# Side-chain replacements in a minibinder against a bacterial Fe-S hydrolyase

The site on this bacterial hydrolyase, an Fe-S type tartrate beta subunit/fumarate domain protein, posed a mixed chemical problem. A binder had to cover hydrophobic side chains while accommodating polar strand residues, a glycine-rich loop and scattered charges. All structures and outcomes here were computed rather than measured, so every effect on binding is a prediction.

Target sequence: MIRLETPLKEEDIRKLKAGDTVSLSGIVYTARDAAHKRICQAIDQDQPTPFDIEGQAIYYVGPSPTKPGEIIGSAGPTTSYRMDDLTLPLLEKGLRIMIGKGKRNQVVIDGMKKYGAVYLVAIGGAGAYLSNRIKSSEVIAYDDLGAEAVRKIRVEDMMLTVCIDSKGNNLYDNIKAID

Starting binder, 63 residues with three helices: QREGISQEEASGEIAELLAYAKLDLRENVPPFLQQYKAQKEEYGLSEEVVAAVEAFREEARKL

Here is the predicted structure of the unmutated complex.
């Protein structure tokens, strides 16, 4: 298992191979569909983004409502291909780690190879497990989006699988579902 | 900390994730099996959890 701490250096990302298991710690940002659209609009208009994207990680999630005594509600990933058409502008601005579930289109994979990014997957439906790895959570932008607001979260020892590495190798292309 | 976890803790984590892996075989099984193999190699796993995962792999091959 490879232990990683955000923000990652280019060298750390380049060493990751599809199929590797990682333990991720550090700052991660949450954004899904509506937040990505706003971030892309800000980039298109040369306006400030909600955080400095360079070298950062985004987790594609809109958590369930936070209950009393919780840091964050159930935080399972949304299906990542929903962001595919919104991803290249963020990669160009320095996004290097994307966390979600499911497959990505070839446009995103080609962008990941060009800019040196990695795509990590969580186990789908494991929202309670994943939220236990989130140790702090703060809404930092787009709070009118509710659950889809941009959050700055701190994760500790979040277990993830490298699905697509920076060379474009893909877990789902090279491994039978059971093997 | 990941370095400080016991075989019992690693086994419990894999048992929990196995339940989620069963919810969507196509999407969850490949990443789950990578995590299972990594945990087994680094910490070892209980015989009970290994048997449960191997039985799941065998049943999933029939689908």
């Amino acid at each position: 298992m490879i232990r990683l701490e955000t923000p990652l250096k280019e060298e750390d990302i380049r060493k990751l191979k599809a199929g590797d298991t990682v333990s991720l710690s550090g700052i991660v940002y949450t954004a899904r569909d509506a937040a990505h659209k706003r971030i892309c609009q800000a980039i298109d208009q040369d306006q400030p983004t909600p955080f400095d994207i360079e070298g950062q990680a985004i987790y594609y999630v809109g958590p369930s409502p936070t209950k009393p005594g919780e840091i964050i509600g159930s935080a399972g990933p949304t299906t990542s291909y929903r962001m595919d058409d919104l991803t290249l502008p963020l990669l160009e601005k320095g996004l290097r780690i994307m966390i979600g579930k499911g497959k990505r289109n070839q446009v995103v994979i080609d962008g990941m190879k060009k800019y040196g990014a990695v795509y990590l997957v969580a186990i789908g439906g494991a929202g309670a497990y994943l939220s236990n790895r989130i140790k702090s959570s703060e809404v930092i932008a787009y709070d009118d989006l509710g659950a889809e607001a941009v959050r700055k979260i701190r994760v500790e020892d979040m277990m993830l699988t490298v699905c697509i590495d920076s060379k474009g190798n893909n877990l789902y292309d090279n491994i039978k579902a059971i093997d | 900390q990941r370095e400080g976890i016991s075989q019992e803790e690693a086994s419990g984590e894999i048992a929990e994730l196995l339940a989620y892996a069963k919810l969507d075989l196509r999407e969850n099984v490949p990443p789950f099996l990578q995590q299972y193999k990594a945990q087994k190699e680094e910490y070892g796993l209980s015989e009970e959890v290994v048997a449960a995962v191997e039985a799941f792999r065998e049943e999933a091959r029939k689908l």

Each variant was made from, and compared with, the best design so far, called the incumbent. Residues belong to the binder unless identified as the target's.

## Ala20, Met35 and Pro39

With alanine in place of Tyr20, methionine in place of Gln35 and proline in place of Gln39, predicted affinity was far lower. Tyr20 in helix 1 had covered target Gly125 and Ala126. In helix 2, Gln35 had hydrogen-bonded to target Thr161, and Gln39 had touched target Met1 and Met159. The variant could not be placed reliably, perhaps because it lost these contacts or because proline disrupted the helix.

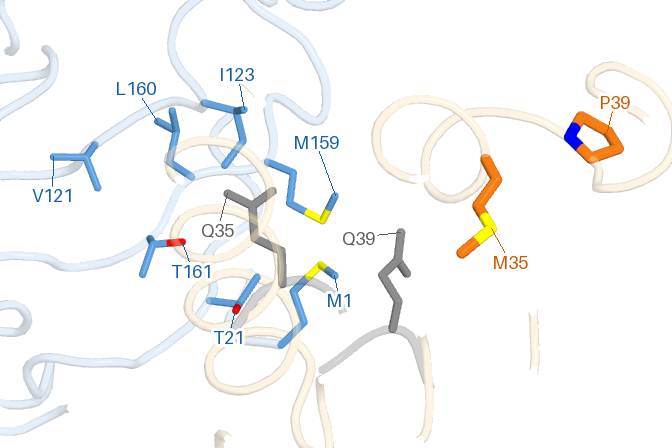
Met35 and Pro39 are overlaid on the earlier pose near target Met1, Met159 and Thr161, with old side chains gray, new ones orange and target residues blue. In every panel, a dashed line is a polar contact in that particular model; the description keeps to bonds found in a majority of the models.

## Leu3 and His28

Leucine in place of Glu3 and histidine in place of Asn28 gave much lower predicted affinity. Glu3, in the N-terminal loop, had only grazed target Arg3, whereas Asn28 in helix 2 had hydrogen-bonded to the backbone of target Gly124. A histidine ring may have fitted poorly there, although no dependable complex emerged to show it.

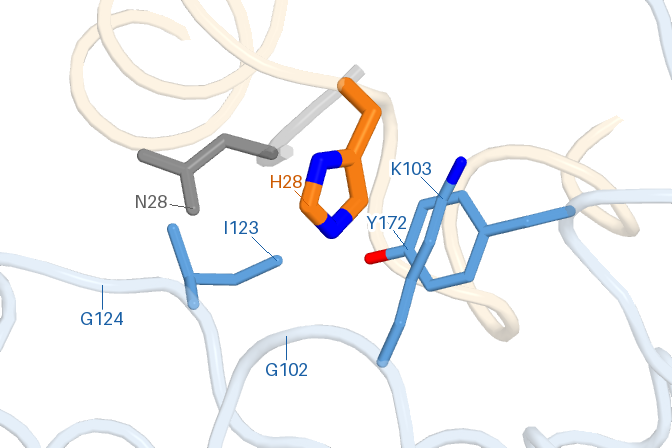
His28 is superimposed on the earlier pose near target Ile123 and Gly124.

## Asn2, Trp30 and Asn38

Predicted affinity fell sharply with asparagine in place of Arg2, tryptophan in place of Pro30 and asparagine in place of Ala38. Arg2 had hydrogen-bonded to target Asp157, Pro30 had rested against target Leu171 and Tyr172, and Ala38 against target Thr21. The new binding mode was uncertain, but larger side chains could have crowded helix 2 off the surface.

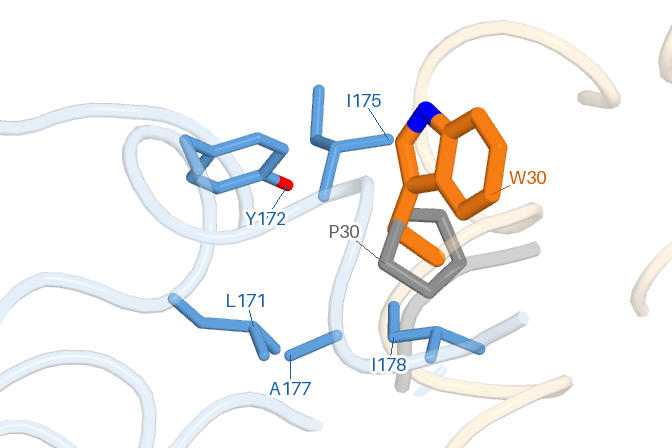
Trp30 is shown with target Leu171, Tyr172 and Ile178.

## Phe13, Asp28 and Lys34

A variant with phenylalanine in place of Glu13, aspartate in place of Asn28 and lysine in place of Gln34 had far lower predicted affinity. Phenylalanine could reproduce neither the salt bridge from Glu13 to target Arg133 nor its hydrogen bond to target Tyr129. Without a trustworthy pose, the fate of the contacts from Asn28 to target Gly124 and from Gln34 to target Thr21 was unknown.

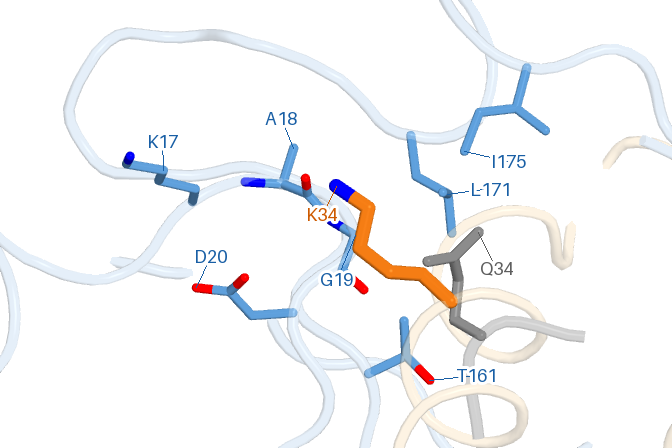
Lys34 is laid onto the earlier pose near target Gly19 and Thr161.

## Glu1 and Asp3

With glutamate in place of Gln1 and aspartate in place of Glu3, predicted affinity was higher. Position 1 still only brushed target Asp157, but Asp3 formed a salt bridge with target Arg3 that Glu3 had not made. Glu42 also gained a hydrogen bond to the backbone of target Met1. The shorter acid plausibly positioned its charge better, although neither replacement was tested alone. Both were carried forward in the new incumbent.

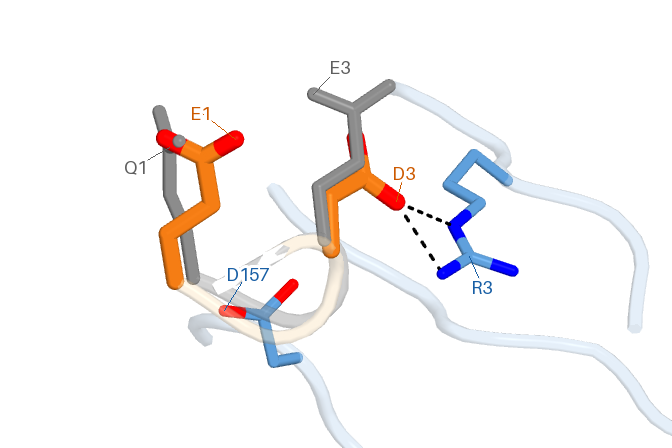
Glu1 and Asp3 appear with target Arg3 and Asp157.

## Trp35 and Tyr61

Tryptophan in place of Gln35 and tyrosine in place of Arg61 lowered predicted affinity greatly. Gln35 had lain against target Ile123 and Met159 while bonding to target Thr161, a setting probably too tight for an indole ring. Arg61 in helix 3 had scarcely reached target Asp179. The variant's own contacts could not be established.

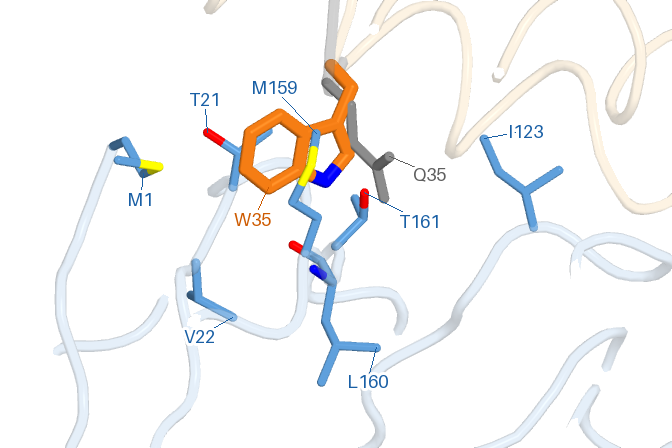
Trp35 is shown with target Ile123, Met159 and Thr161.

## Val38 and Ile57

Predicted affinity was much lower with valine in place of Ala38 and isoleucine in place of Arg57. Val38 kept the contact with target Thr21 and added target Met1, but Ile57 lost the hydrogen bond from helix 3 to the backbone of target Asp179. Elsewhere, Arg2 lost its bond to the backbone of target Asp157, and Gln35 left target Ile123. The added packing apparently did not offset these losses.

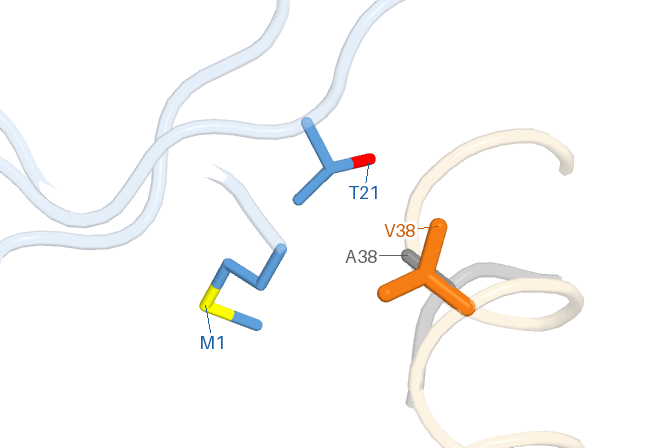
Val38 appears with target Met1 and Thr21.

## Asn34 and Gly35

Asparagine in place of Gln34 and glycine in place of Gln35 produced a steep drop in predicted affinity. Together, the glutamines had covered target Gly19, Ile123, Met159, Thr161 and Leu171. No convincing complex was obtained; shortening both side chains probably removed packing, and glycine may also have loosened helix 2.

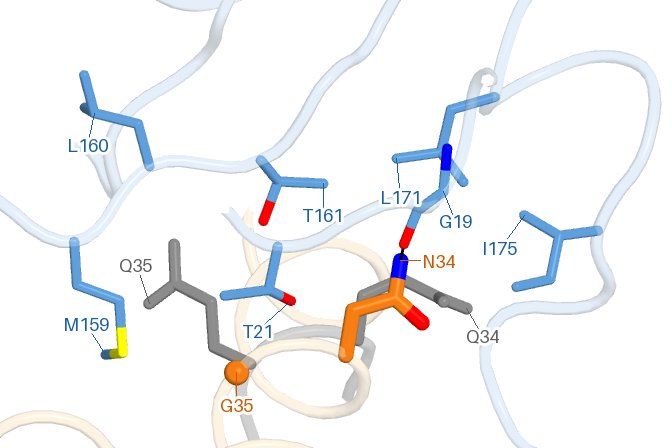
Asn34 and Gly35 are drawn with target Gly19, Met159 and Thr161.

## Lys2 and Val30

With lysine in place of Arg2 and valine in place of Pro30, predicted affinity was far lower. Arg2 had hydrogen-bonded to target Ser23 and the backbone of target Asp157, whereas Lys2 made no lasting contact, suggesting that charge alone could not substitute for the guanidinium group. Val30 still touched target Leu171 and Ile175 but lost target Tyr172. The Asp3 salt bridge also disappeared.

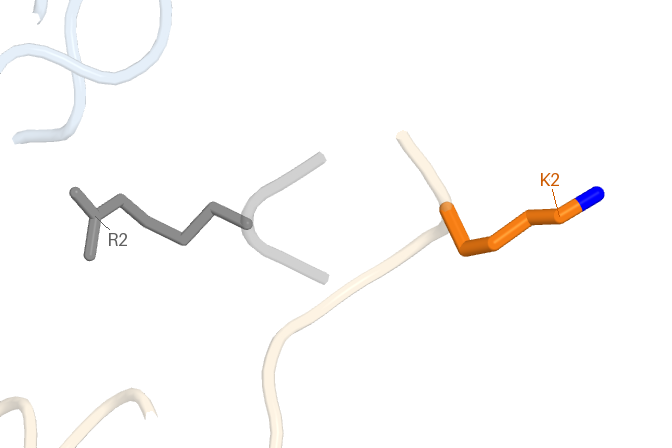
Lysine in place of Arg2 is shown with the old binder laid onto the new pose.

## His28, Asn33 and Ala57

Much lower predicted affinity followed from histidine in place of Asn28, asparagine in place of Leu33 and alanine in place of Arg57. Asn28 and Arg57 had bonded to the target backbone at Gly124 and Asp179, respectively, while Leu33 had only skimmed target Ile178. Losing these polar anchors could explain why the variant found no well-defined pose.

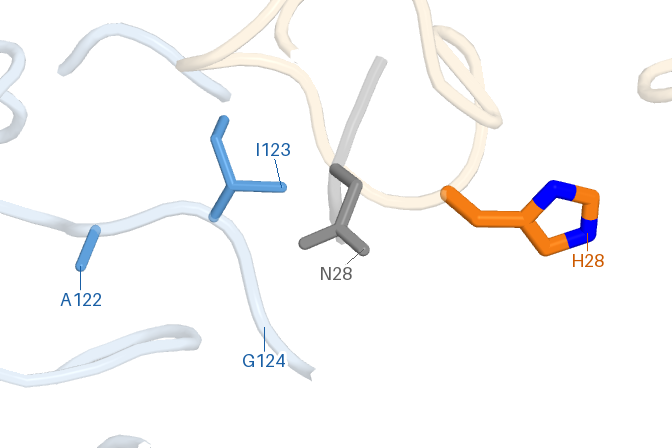
His28 is overlaid on the earlier pose beside target Ala122, Ile123 and Gly124.

## Gly13, Phe17 and Phe43

Glycine in place of Glu13, with phenylalanine in place of both Leu17 and Tyr43, left predicted affinity far lower. These replacements removed the groups through which Glu13 had engaged target Tyr129 and Arg133, and Tyr43 had bonded to target Arg3. They also added bulk where Leu17 had met target Ile123 and Tyr129. The resulting geometry was too uncertain to interpret.

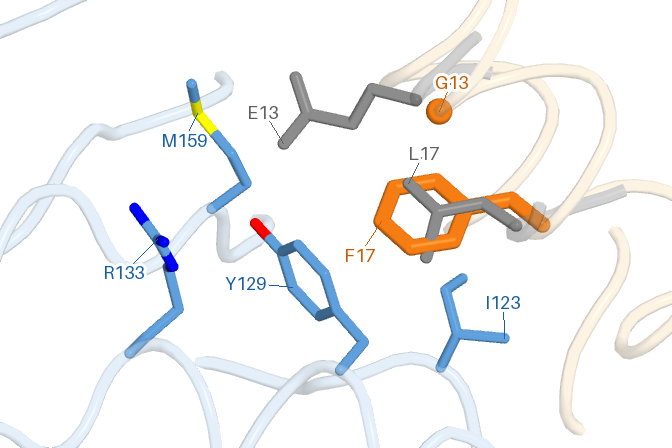
Phe17 and Gly13 appear with target Ile123, Tyr129 and Arg133.

## Leu27 and Leu61

Predicted affinity dropped greatly with leucine in place of both Glu27 and Arg61. Leu27 kept its backbone hydrogen bond to target Tyr172 and added contact with target Gly102, while Leu61 gave up a marginal contact with target Asp179. These local changes did not readily explain the drop. Farther away, Arg2 lost its bond to the backbone of target Asp157, and Gln35 lost contact with target Ile123.

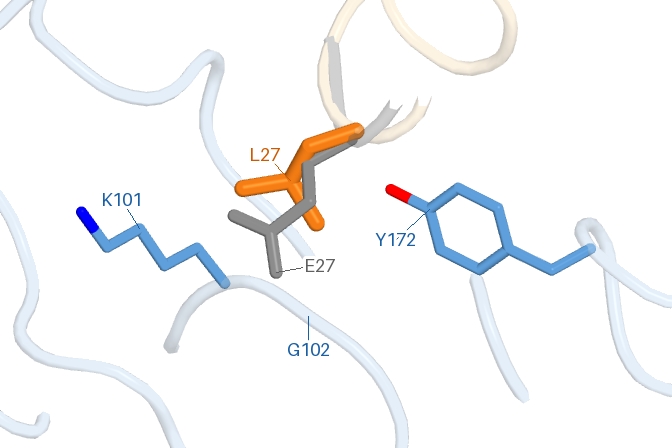
Leu27 is shown with target Lys101, Gly102 and Tyr172.

## Ser3, Asp16 and Leu32

Combining serine in place of Asp3, aspartate in place of Glu16 and leucine in place of Phe32 made predicted affinity much lower. Neutral serine could not sustain the salt bridge to target Arg3. Glu16 had leaned on target Tyr129 and Phe32 had lightly touched target Ile123, so shorter side chains may have fallen out of reach, though the modelled pose was unreliable.

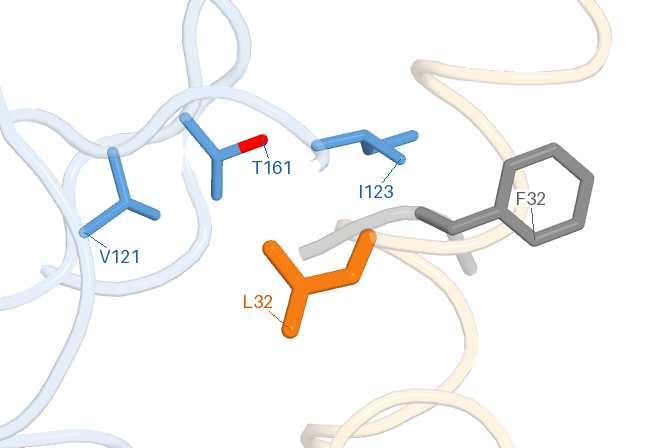
Leu32 is drawn with target Val121, Ile123 and Thr161.

## Asn3, His57 and Leu60

With asparagine in place of Asp3, histidine in place of Arg57 and leucine in place of Ala60, predicted affinity was far lower. Asparagine kept roughly the shape of Asp3 but lacked the charge that paired with target Arg3, and histidine may have been too short to reach target Asp179. Ala60 had made no persistent contact. No clear binding mode remained.

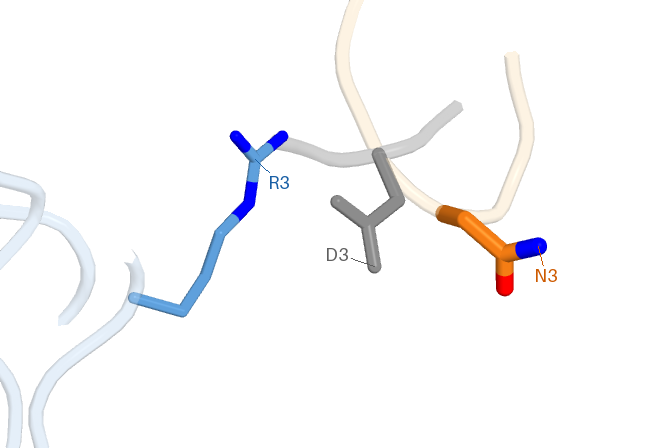
Asn3 is superimposed on the earlier pose near target Arg3.

## Arg13, Lys34 and Lys52

Arginine in place of Glu13, with lysine in place of both Gln34 and Ala52, sharply lowered predicted affinity. Arg13 still touched target Met159 but lost the bonds to target Tyr129 and Arg133, whose positive charge may have repelled it. Lys34 added contact with target Ile175 but lost its backbone hydrogen bond to target Thr21. Position 52 had no steady partner before or after.

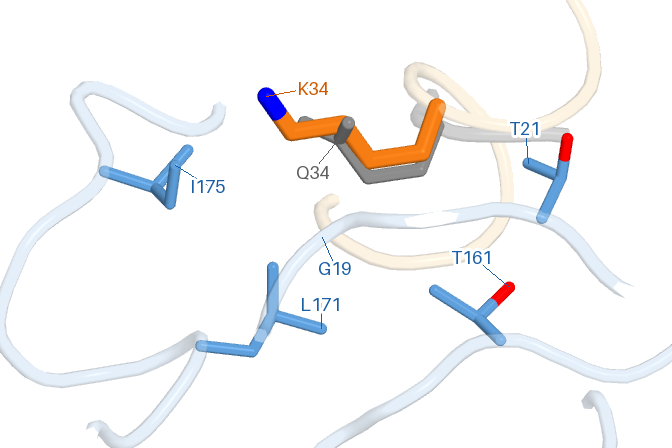
Lys34 appears with target Gly19, Thr21, Thr161 and Ile175.

## Gln1, Gly20 and Asp28

Predicted affinity was higher with glutamine in place of Glu1, glycine in place of Tyr20 and aspartate in place of Asn28. Position 1 remained peripheral. Gly20 gave up most of the tyrosine's contact with target Gly125 and Ala126, but Asp28 hydrogen-bonded to the target backbone at Gly125 as well as Gly124. Leu23 also reached target Gly125 and Leu17 reached target Met159, although Pro30 and Gln39 lost packing.

Removing the ring may have let the target's glycine-rich loop settle against the binder, where a carboxylate could accept bonds from backbone amides. Asp28 had earlier appeared in a much poorer variant, so the accompanying replacements evidently mattered. This variant became the incumbent.

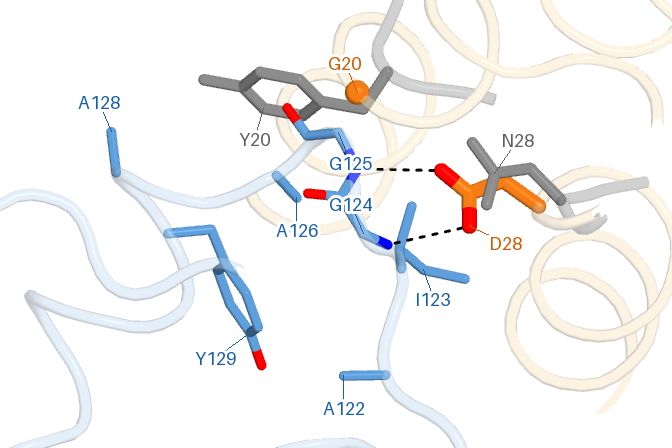
Asp28 and Gly20 are shown with target Ile123, Gly124, Gly125 and Ala126.

## Phe13, Val20 and Met35

Phenylalanine in place of Glu13, valine in place of Gly20 and methionine in place of Gln35 gave far lower predicted affinity. The nonpolar side chains could not preserve the bonds from Glu13 to target Tyr129 and Arg133, and were unlikely to replace that from Gln35 to target Thr161. Valine might also have crowded the loop around target Gly125, but the complex was not modelled with confidence.

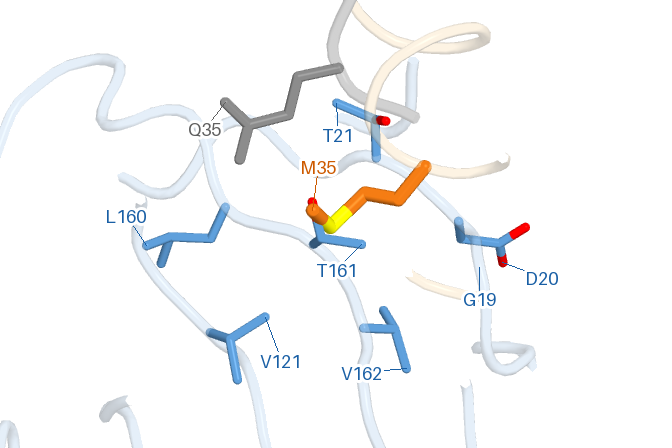
Met35 is laid onto the earlier pose near target Thr21 and Thr161.

## Ile25, Asn28 and Ala29

With isoleucine in place of Leu25, asparagine in place of Asp28 and alanine in place of Val29, predicted affinity was higher. Asn28 kept the bond to target Gly124 but lost that to target Gly125, and positions 25 and 29 made no stable target contact before or after. Glu27 gained packing against target Lys101, and Pro30 regained target Leu171. Arg2 lost some contacts but no longer lay near the like charge of target Arg133. A small adjustment of helix 2 was plausible, although the contacts singled out no cause. All three replacements were kept.

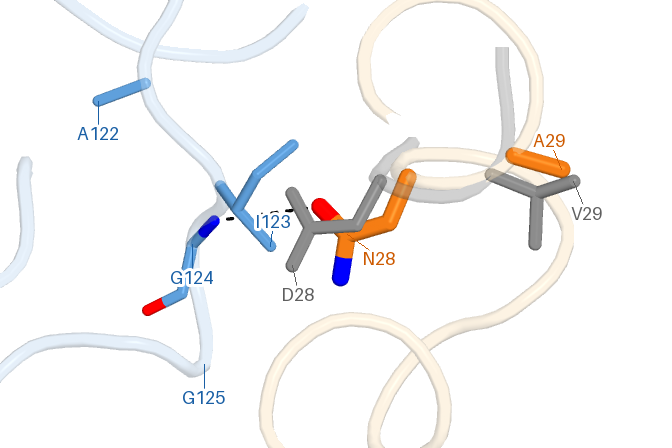
Asn28 and Ala29 are drawn with target Ile123, Gly124 and Gly125.

## The resulting design

The last incumbent was the best design overall, with far higher predicted affinity than the start. Its net changes were aspartate in place of Glu3, glycine in place of Tyr20, isoleucine in place of Leu25 and alanine in place of Val29.

Final sequence: QRDGISQEEASGEIAELLAGAKLDIRENAPPFLQQYKAQKEEYGLSEEVVAAVEAFREEARKL

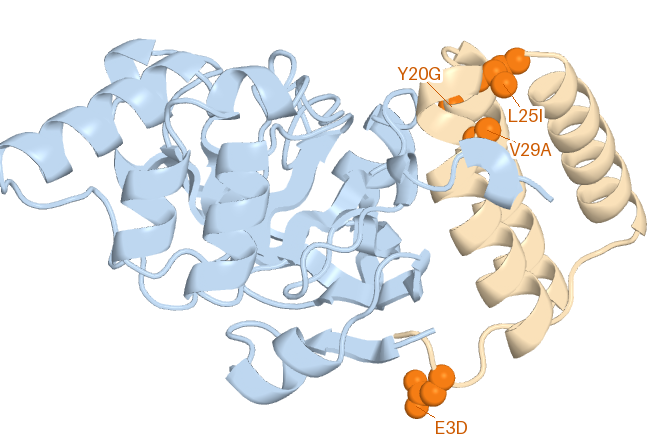
The final complex shows the target in pale blue and the binder in pale orange, with side chains that differ from the start as orange spheres.

## What the predictions favored

Every variant combined several replacements, so preferences at single positions remained inferences. Helix 2 carried most of the modelled interface. Pro31, which was never varied, lay against target Val121, Ile123, Thr161, Leu171 and Tyr172. Around it, the predictions favored proline at 30, a small alanine at 38, and glutamines at 34 and 35, residues that combined packing with hydrogen bonds to target Thr21 and Thr161.

Near the target's glycine-rich loop, they favored glycine at 20 and a short polar side chain, asparagine or aspartate, at 28, with Leu17 and Leu23 supplying nonpolar contact. Toward the binder's ends, they favored Arg2 beside target Asp157, Asp3 paired with target Arg3, and Arg57 and Arg61 engaging target Ile178 and Asp179.

The predictions argued against bulky rings at 28, 30 or 35, proline or glycine in the middle of helix 2, and neutral residues at 3. Every variant lacking Glu13 also fared poorly, although that residue was not among the final contacts. Despite the site's hydrophobic patches, variants that traded hydrogen-bonding side chains for larger or similarly sized nonpolar ones consistently had lower predicted affinity.